Substitutions in a nanobody designed against bacteriophage lambda head decoration protein D

The target was head decoration protein D of bacteriophage lambda: MVSPVLNERFYNGAFLVSEANGTRSRDTVLMKNTGSTDLVLDAGLVLATLTADGSAVPFDNAGTDGSETATCILYGQAIVPAGGEKRVTIVSRDAEVNASELVWADGVDDAGKAAALADLLTQGIVAR

The starting nanobody, numbered sequentially along its chain, was: QVQLVESGGGLVQPGGSLRLSCAASGIIGDILIMGWYRQAPGKQRELVARSYSSGYIIYADSVKGRFTISRDNDKSTVYLQMNSLKPEDTAVYYCNIKWLPPGSRRGDESWGQGTQVTVSS

All structures and binding effects described here, however plausible, were computed rather than measured.

The first step introduced I58K, K98R and E109V into the binder; predicted affinity increased relative to the starting design. In CDR2, I58 had only grazed target N61 and E68, whereas K58 hydrogen-bonded to N61 and the E68 backbone. In CDR3, R98 rested against target T122 as the lysine had, and position 109 still made no steady contact. Elsewhere, binder Q44 met target A52, binder L47 formed a backbone hydrogen bond with target T64, and binder R50 gained a salt bridge to target D119. The lysine's new bonds plausibly helped, although no substitution was isolated. This variant became the current lead.

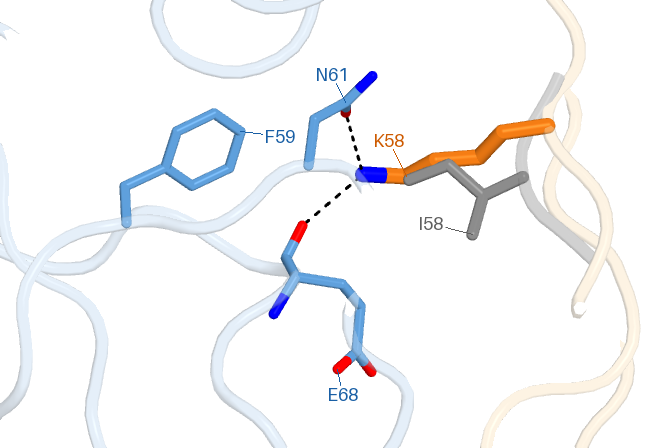
I58K beside target F59, N61 and E68, with the old side chain gray, the new one orange and target residues blue. Each close-up shows one of several predicted models, with close polar atoms joined by dashes; the description keeps to bonds found in a majority of the models.

After R105I in CDR3, predicted affinity was far lower, and the lead was kept. R105 had only brushed target D94, L121 and G124, and the variant could not be placed reliably on the target. Such faint contacts did not explain so large a loss.

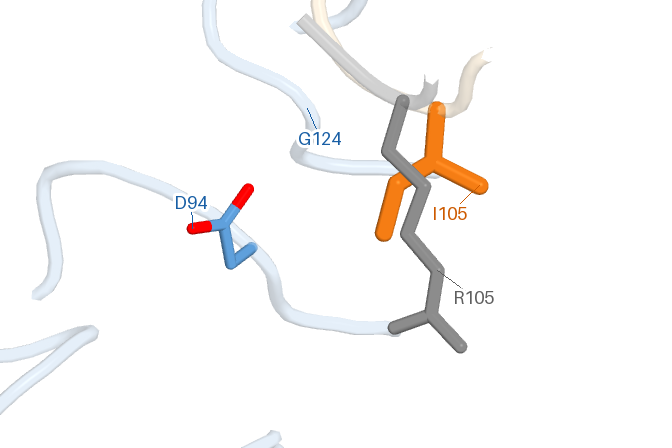
R105I beside target D94 and G124.

According to the prediction, the I57T variant bound better than the current lead, which it replaced. Neither side chain at this CDR2 position touched the target consistently, so the contacts offered no explanation.

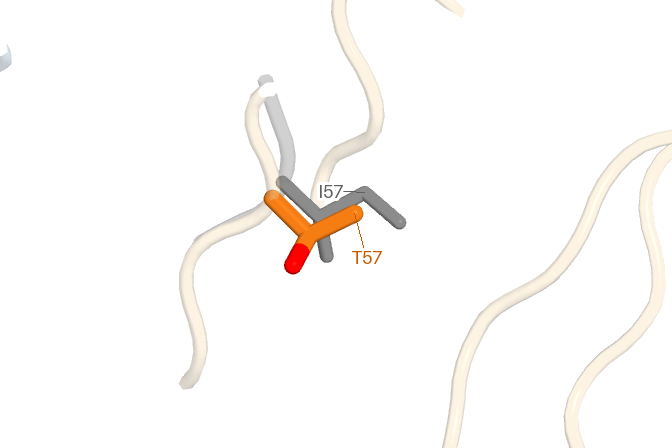
I57T, with no target residue close enough to be drawn.

Modeling suggested that, upon L32M, Y56L and R106N, the binder lost much of its affinity, and the variant was discarded. In the lead, L32 of CDR1 lay against target L121, while Y56 of CDR2 hydrogen-bonded to target N61 and covered A111 and A115. R106 of CDR3 formed a salt bridge with target D94 and lay along R93 despite their like charges. No reliable binding mode emerged. Removing the tyrosine hydroxyl or the arginine charge could have been costly, but the effects were not separable.

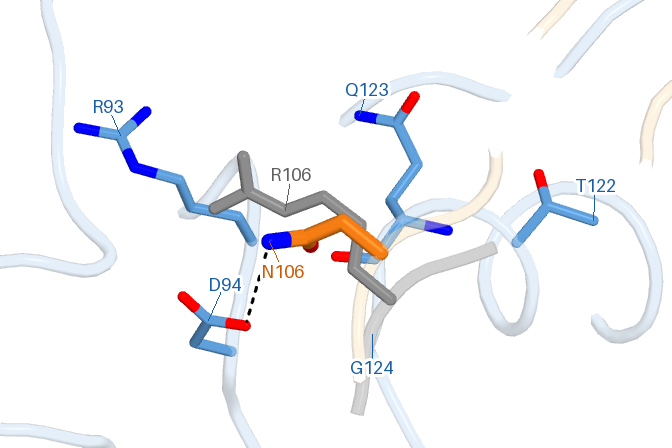
R106N beside target R93, D94, T122, Q123 and G124.

The next step made K58L alone; predicted affinity decreased sharply, leaving the lead unchanged. K58 had hydrogen-bonded to target N61 and to the backbones of N61 and E68. A leucine side chain cannot donate such bonds, and the variant's placement was uncertain, suggesting that this polar target loop favored a donor.

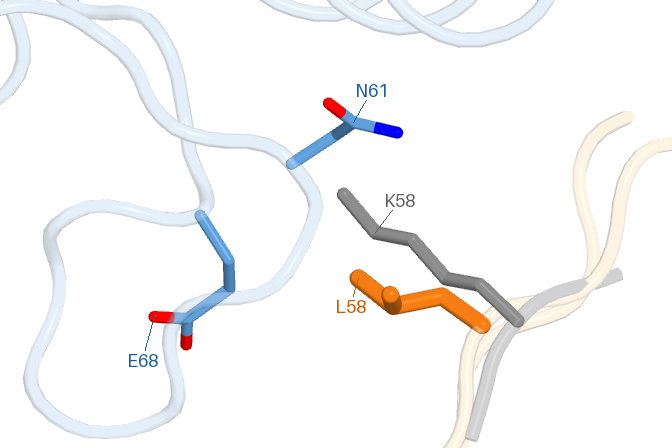
K58L beside target N61 and E68.

After Y52F in CDR2, computed affinity was much lower, and the tyrosine was retained. Y52 had lain across A115, A118 and D119 of a target helix and hydrogen-bonded to D119; F52 kept only the A115 contact. Binder R50 exchanged its bond to target T69 for one to the E68 backbone, binder K58 lost its bond to that backbone, and binder Y56 left A115. New contacts from binder I33 to target A118 and from K58 to target N61 did not compensate. Since only a hydroxyl had been removed, its bond to D119 probably anchored the ring and its neighbors.

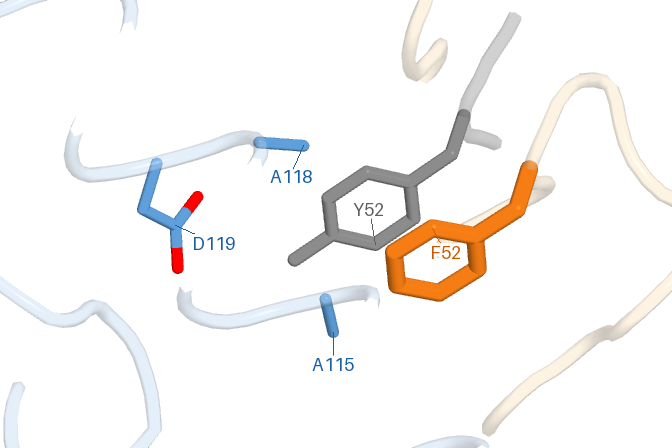
Y52F beside target A115, A118 and D119.

The variant with M34A, K58N and R106E was predicted to bind far worse than the current lead and was set aside without a dependable modeled complex. M34 of CDR1 had made no steady target contact. Asparagine at 58 may have been too short to reproduce the lysine's bonds, and glutamate at 106 would have offered a negative charge to the acidic target D94. Neither explanation was tested separately.

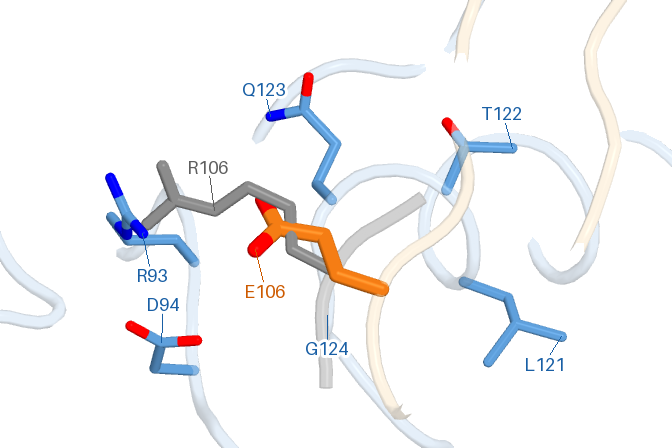
R106E beside target R93, D94 and L121 to G124.

Upon L32I, R50W and Y52I, modeling indicated a large loss of affinity, so the lead stood. L32 had touched target L121, R50 of CDR2 had bonded to target T69 and D119, and Y52 had also bonded to D119. The variant had no well-defined position on the target, possibly because neither tryptophan nor isoleucine could restore the interactions around that aspartate.

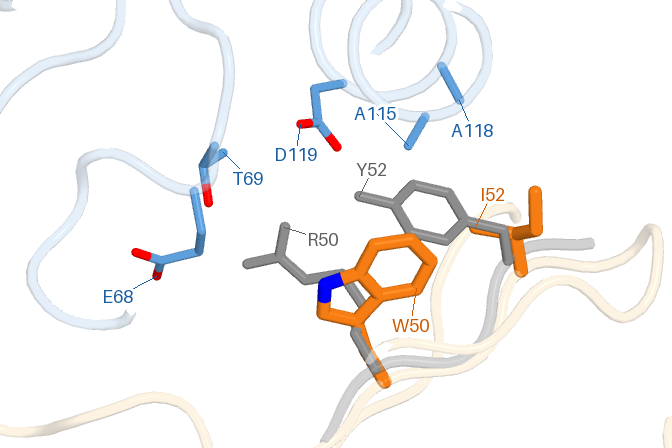
R50W and Y52I laid onto the earlier design's pose, beside target E68, T69, A115, A118 and D119.

A further step combined L32M, K58L and G107N; predicted affinity fell far below that of the current lead, which was kept. The complex could not be modeled with confidence. K58L had already been damaging alone, so little could be concluded about methionine at the target L121 contact, or about replacing G107 of CDR3, whose backbone had hydrogen-bonded to that of target T122.

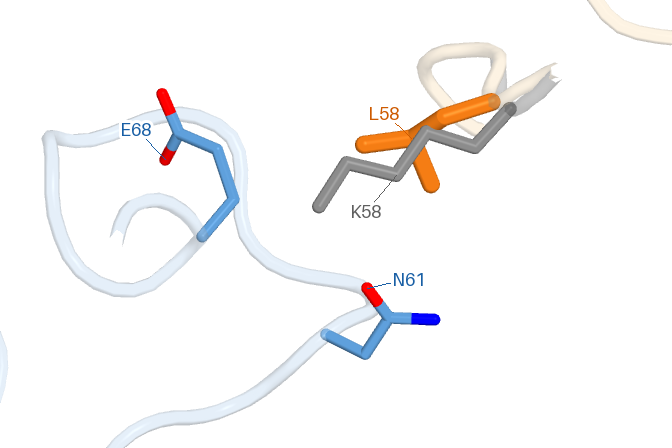
K58L laid onto the earlier design's pose, beside target N61 and E68.

After I33A, K58L and R98K, predicted affinity was lower, and the variant was not carried forward. I33 of CDR1 had skimmed target A118, D119 and T122, whereas A33 made no steady contact. L58 leaned on target E68 without the lysine's hydrogen bonds, while K98 stayed against T122 and gained a salt bridge to D119. Binder L47 and G107 lost their backbone bonds to the target, binder Q44 moved from target A52 to T51, and binder Y56 and R106 gained contacts with the target N61 backbone and G124, respectively. The decline was milder than with K58L alone, suggesting that one or both accompanying substitutions partly offset it.

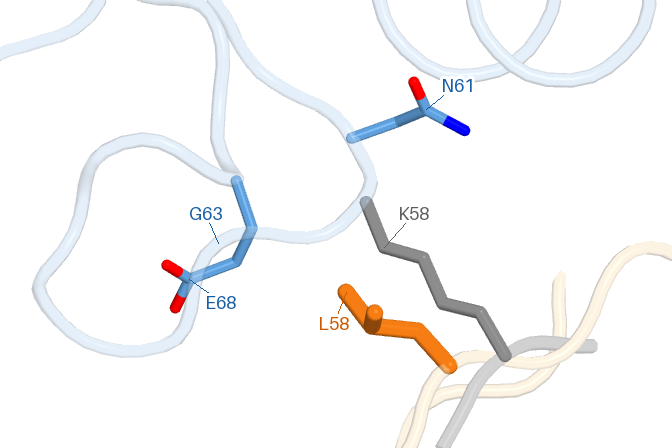
K58L beside target N61, G63 and E68.

According to the prediction, the I33S variant bound better than the current lead and took its place. Serine gave up the isoleucine's marginal contacts, but binder R98 gained a hydrogen bond to target T122, binder K58 settled against target E68, and binder R106 reached target G124. A smaller side chain at 33 may have let the surrounding residues seat more closely.

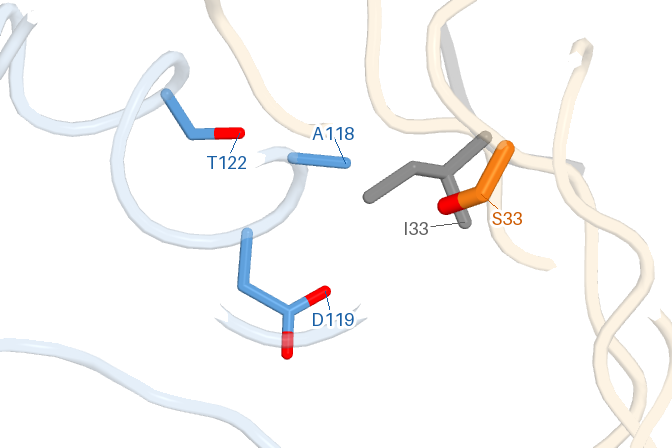
I33S beside target A118, D119 and T122.

Modeling suggested that, upon R98E, R105I and V109E, the binder lost a great deal of affinity, and the lead was unchanged. E98 still touched target T122 but lacked the arginine's hydrogen bond and brought a negative charge near target D119. I105 exchanged faint contacts with target L121 and G124 for packing against V126, and E109 lost the valine's slight touch on T122. Contacts from binder E46 to target T64 and from binder R106 to target R93 also disappeared. Repulsion from D119 was a plausible contributor, although R105I had been harmful by itself.

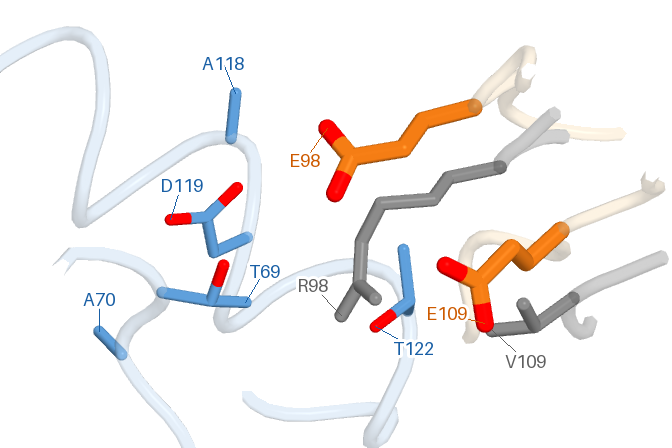
R98E and V109E beside target T69, A70, A118, D119 and T122.

The following step introduced R50Q, Y52I and V109Q; predicted affinity decreased greatly, and the variant, which had no reliable binding mode, was dropped. V109 had been peripheral, just reaching target T122. The likelier causes were the removal of the charge at 50 and the hydroxyl at 52, both of which had engaged target D119.

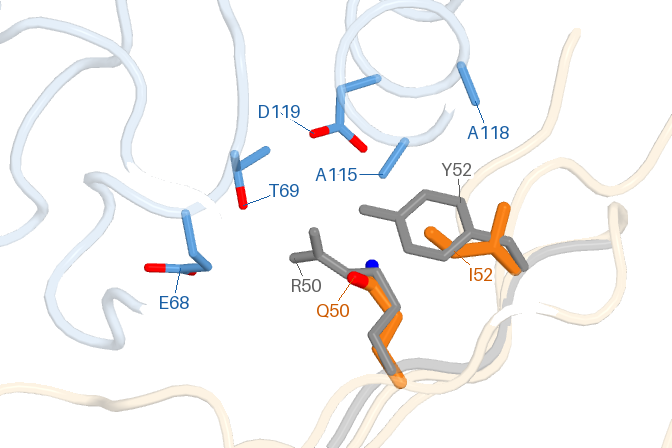
Y52I and R50Q laid onto the earlier design's pose, beside target E68, T69, A115, A118 and D119.

After Y52K, computed affinity was far lower, and Y52 again stayed in the lead. Lysine could in principle have paired with target D119, but no convincing complex was obtained. Together with Y52F, this suggested that the site needed both a ring over target A115 and A118 and a well-placed hydroxyl.

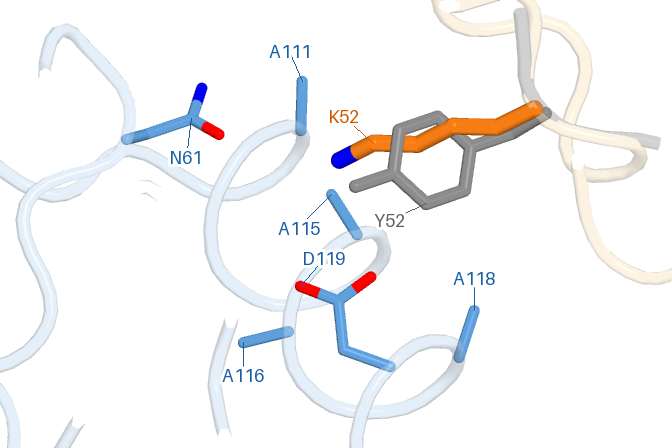
Y52K laid onto the earlier design's pose, beside target N61, A111, A115, A116, A118 and D119.

The variant with Y52H, Y56L and R105E was predicted to bind much worse than the current lead and was discarded, its placement unresolved. Both tyrosines had combined packing on the target helix with a hydrogen bond, Y52 to D119 and Y56 to N61. Histidine has a shorter reach and leucine no polar group, which may have mattered, as may the charge reversal at 105 near target L121 and G124.

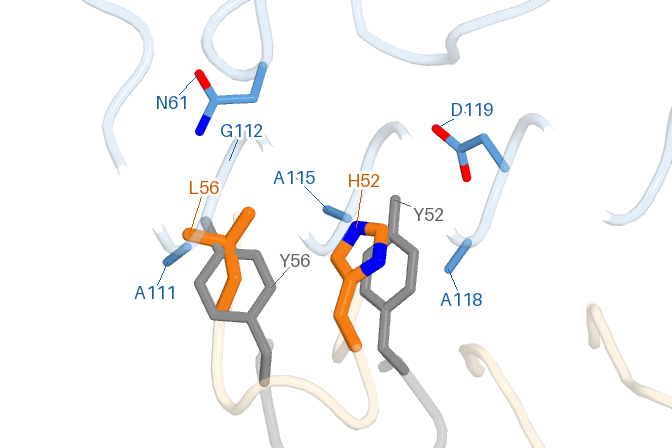
Y56L and Y52H beside target N61, A111, G112, A115, A118 and D119.

Upon K58L, R98N and R106M, modeling indicated a large loss of affinity, and the lead was retained. K58 had bonded to target N61 and E68, R98 to T122, and R106 to D94 while lying against R93, Q123 and G124. The variant lacked these positive charges and could not be positioned with confidence, although K58L alone might have accounted for the result.

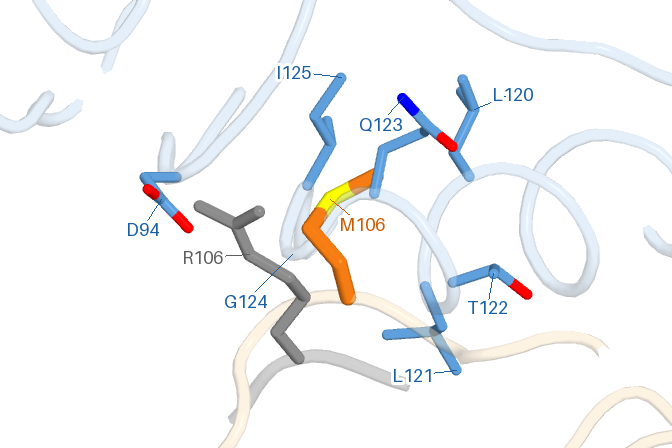
R106M laid onto the earlier design's pose, beside target D94 and L120 to I125.

The best design carried I33S, I57T, I58K, K98R and E109V. It had a confidently modeled interface and was predicted to bind far better than the starting nanobody: QVQLVESGGGLVQPGGSLRLSCAASGIIGDILSMGWYRQAPGKQRELVARSYSSGYTKYADSVKGRFTISRDNDKSTVYLQMNSLKPEDTAVYYCNIRWLPPGSRRGDVSWGQGTQVTVSS

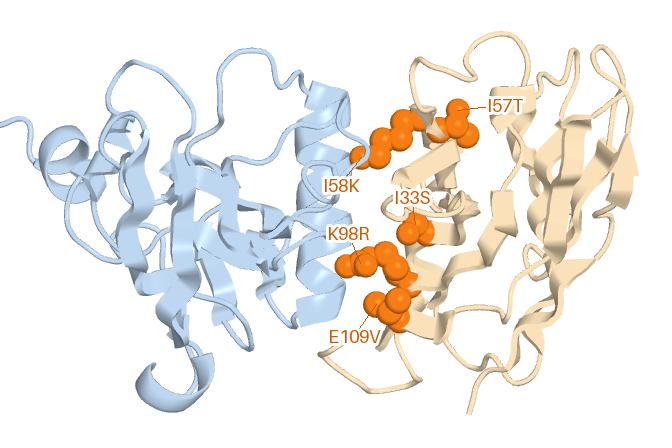
The final complex, with the target pale blue, the binder pale orange and side chains that differ from the start as orange spheres.

Overall, the predictions favored a binder that combined packing on the target helix with hydrogen-bond donors and positive charges. Single substitutions gave the clearest support for tyrosine at 52, spanning target A115, A118 and D119, and for lysine at 58, bonding to target N61 and E68. They also favored serine at 33, threonine at 57 and arginine at 105 over isoleucine, despite little direct contact.

Other preferences rested on modeled contacts and combined substitutions: arginine at 50 for target T69 and D119, tyrosine at 56 for N61, A111 and A115, arginine at 98 for T122, arginine at 106 for D94, and leucine at 32 for L121. The binder's G107 backbone paired with target T122, and its framework residues Q44, E46 and L47 extended the interface toward target A52, T64 and E68. The predictions disfavored replacing Y52, exchanging the polar or charged contact residues for hydrophobic ones, and placing acidic side chains near target D94 or D119.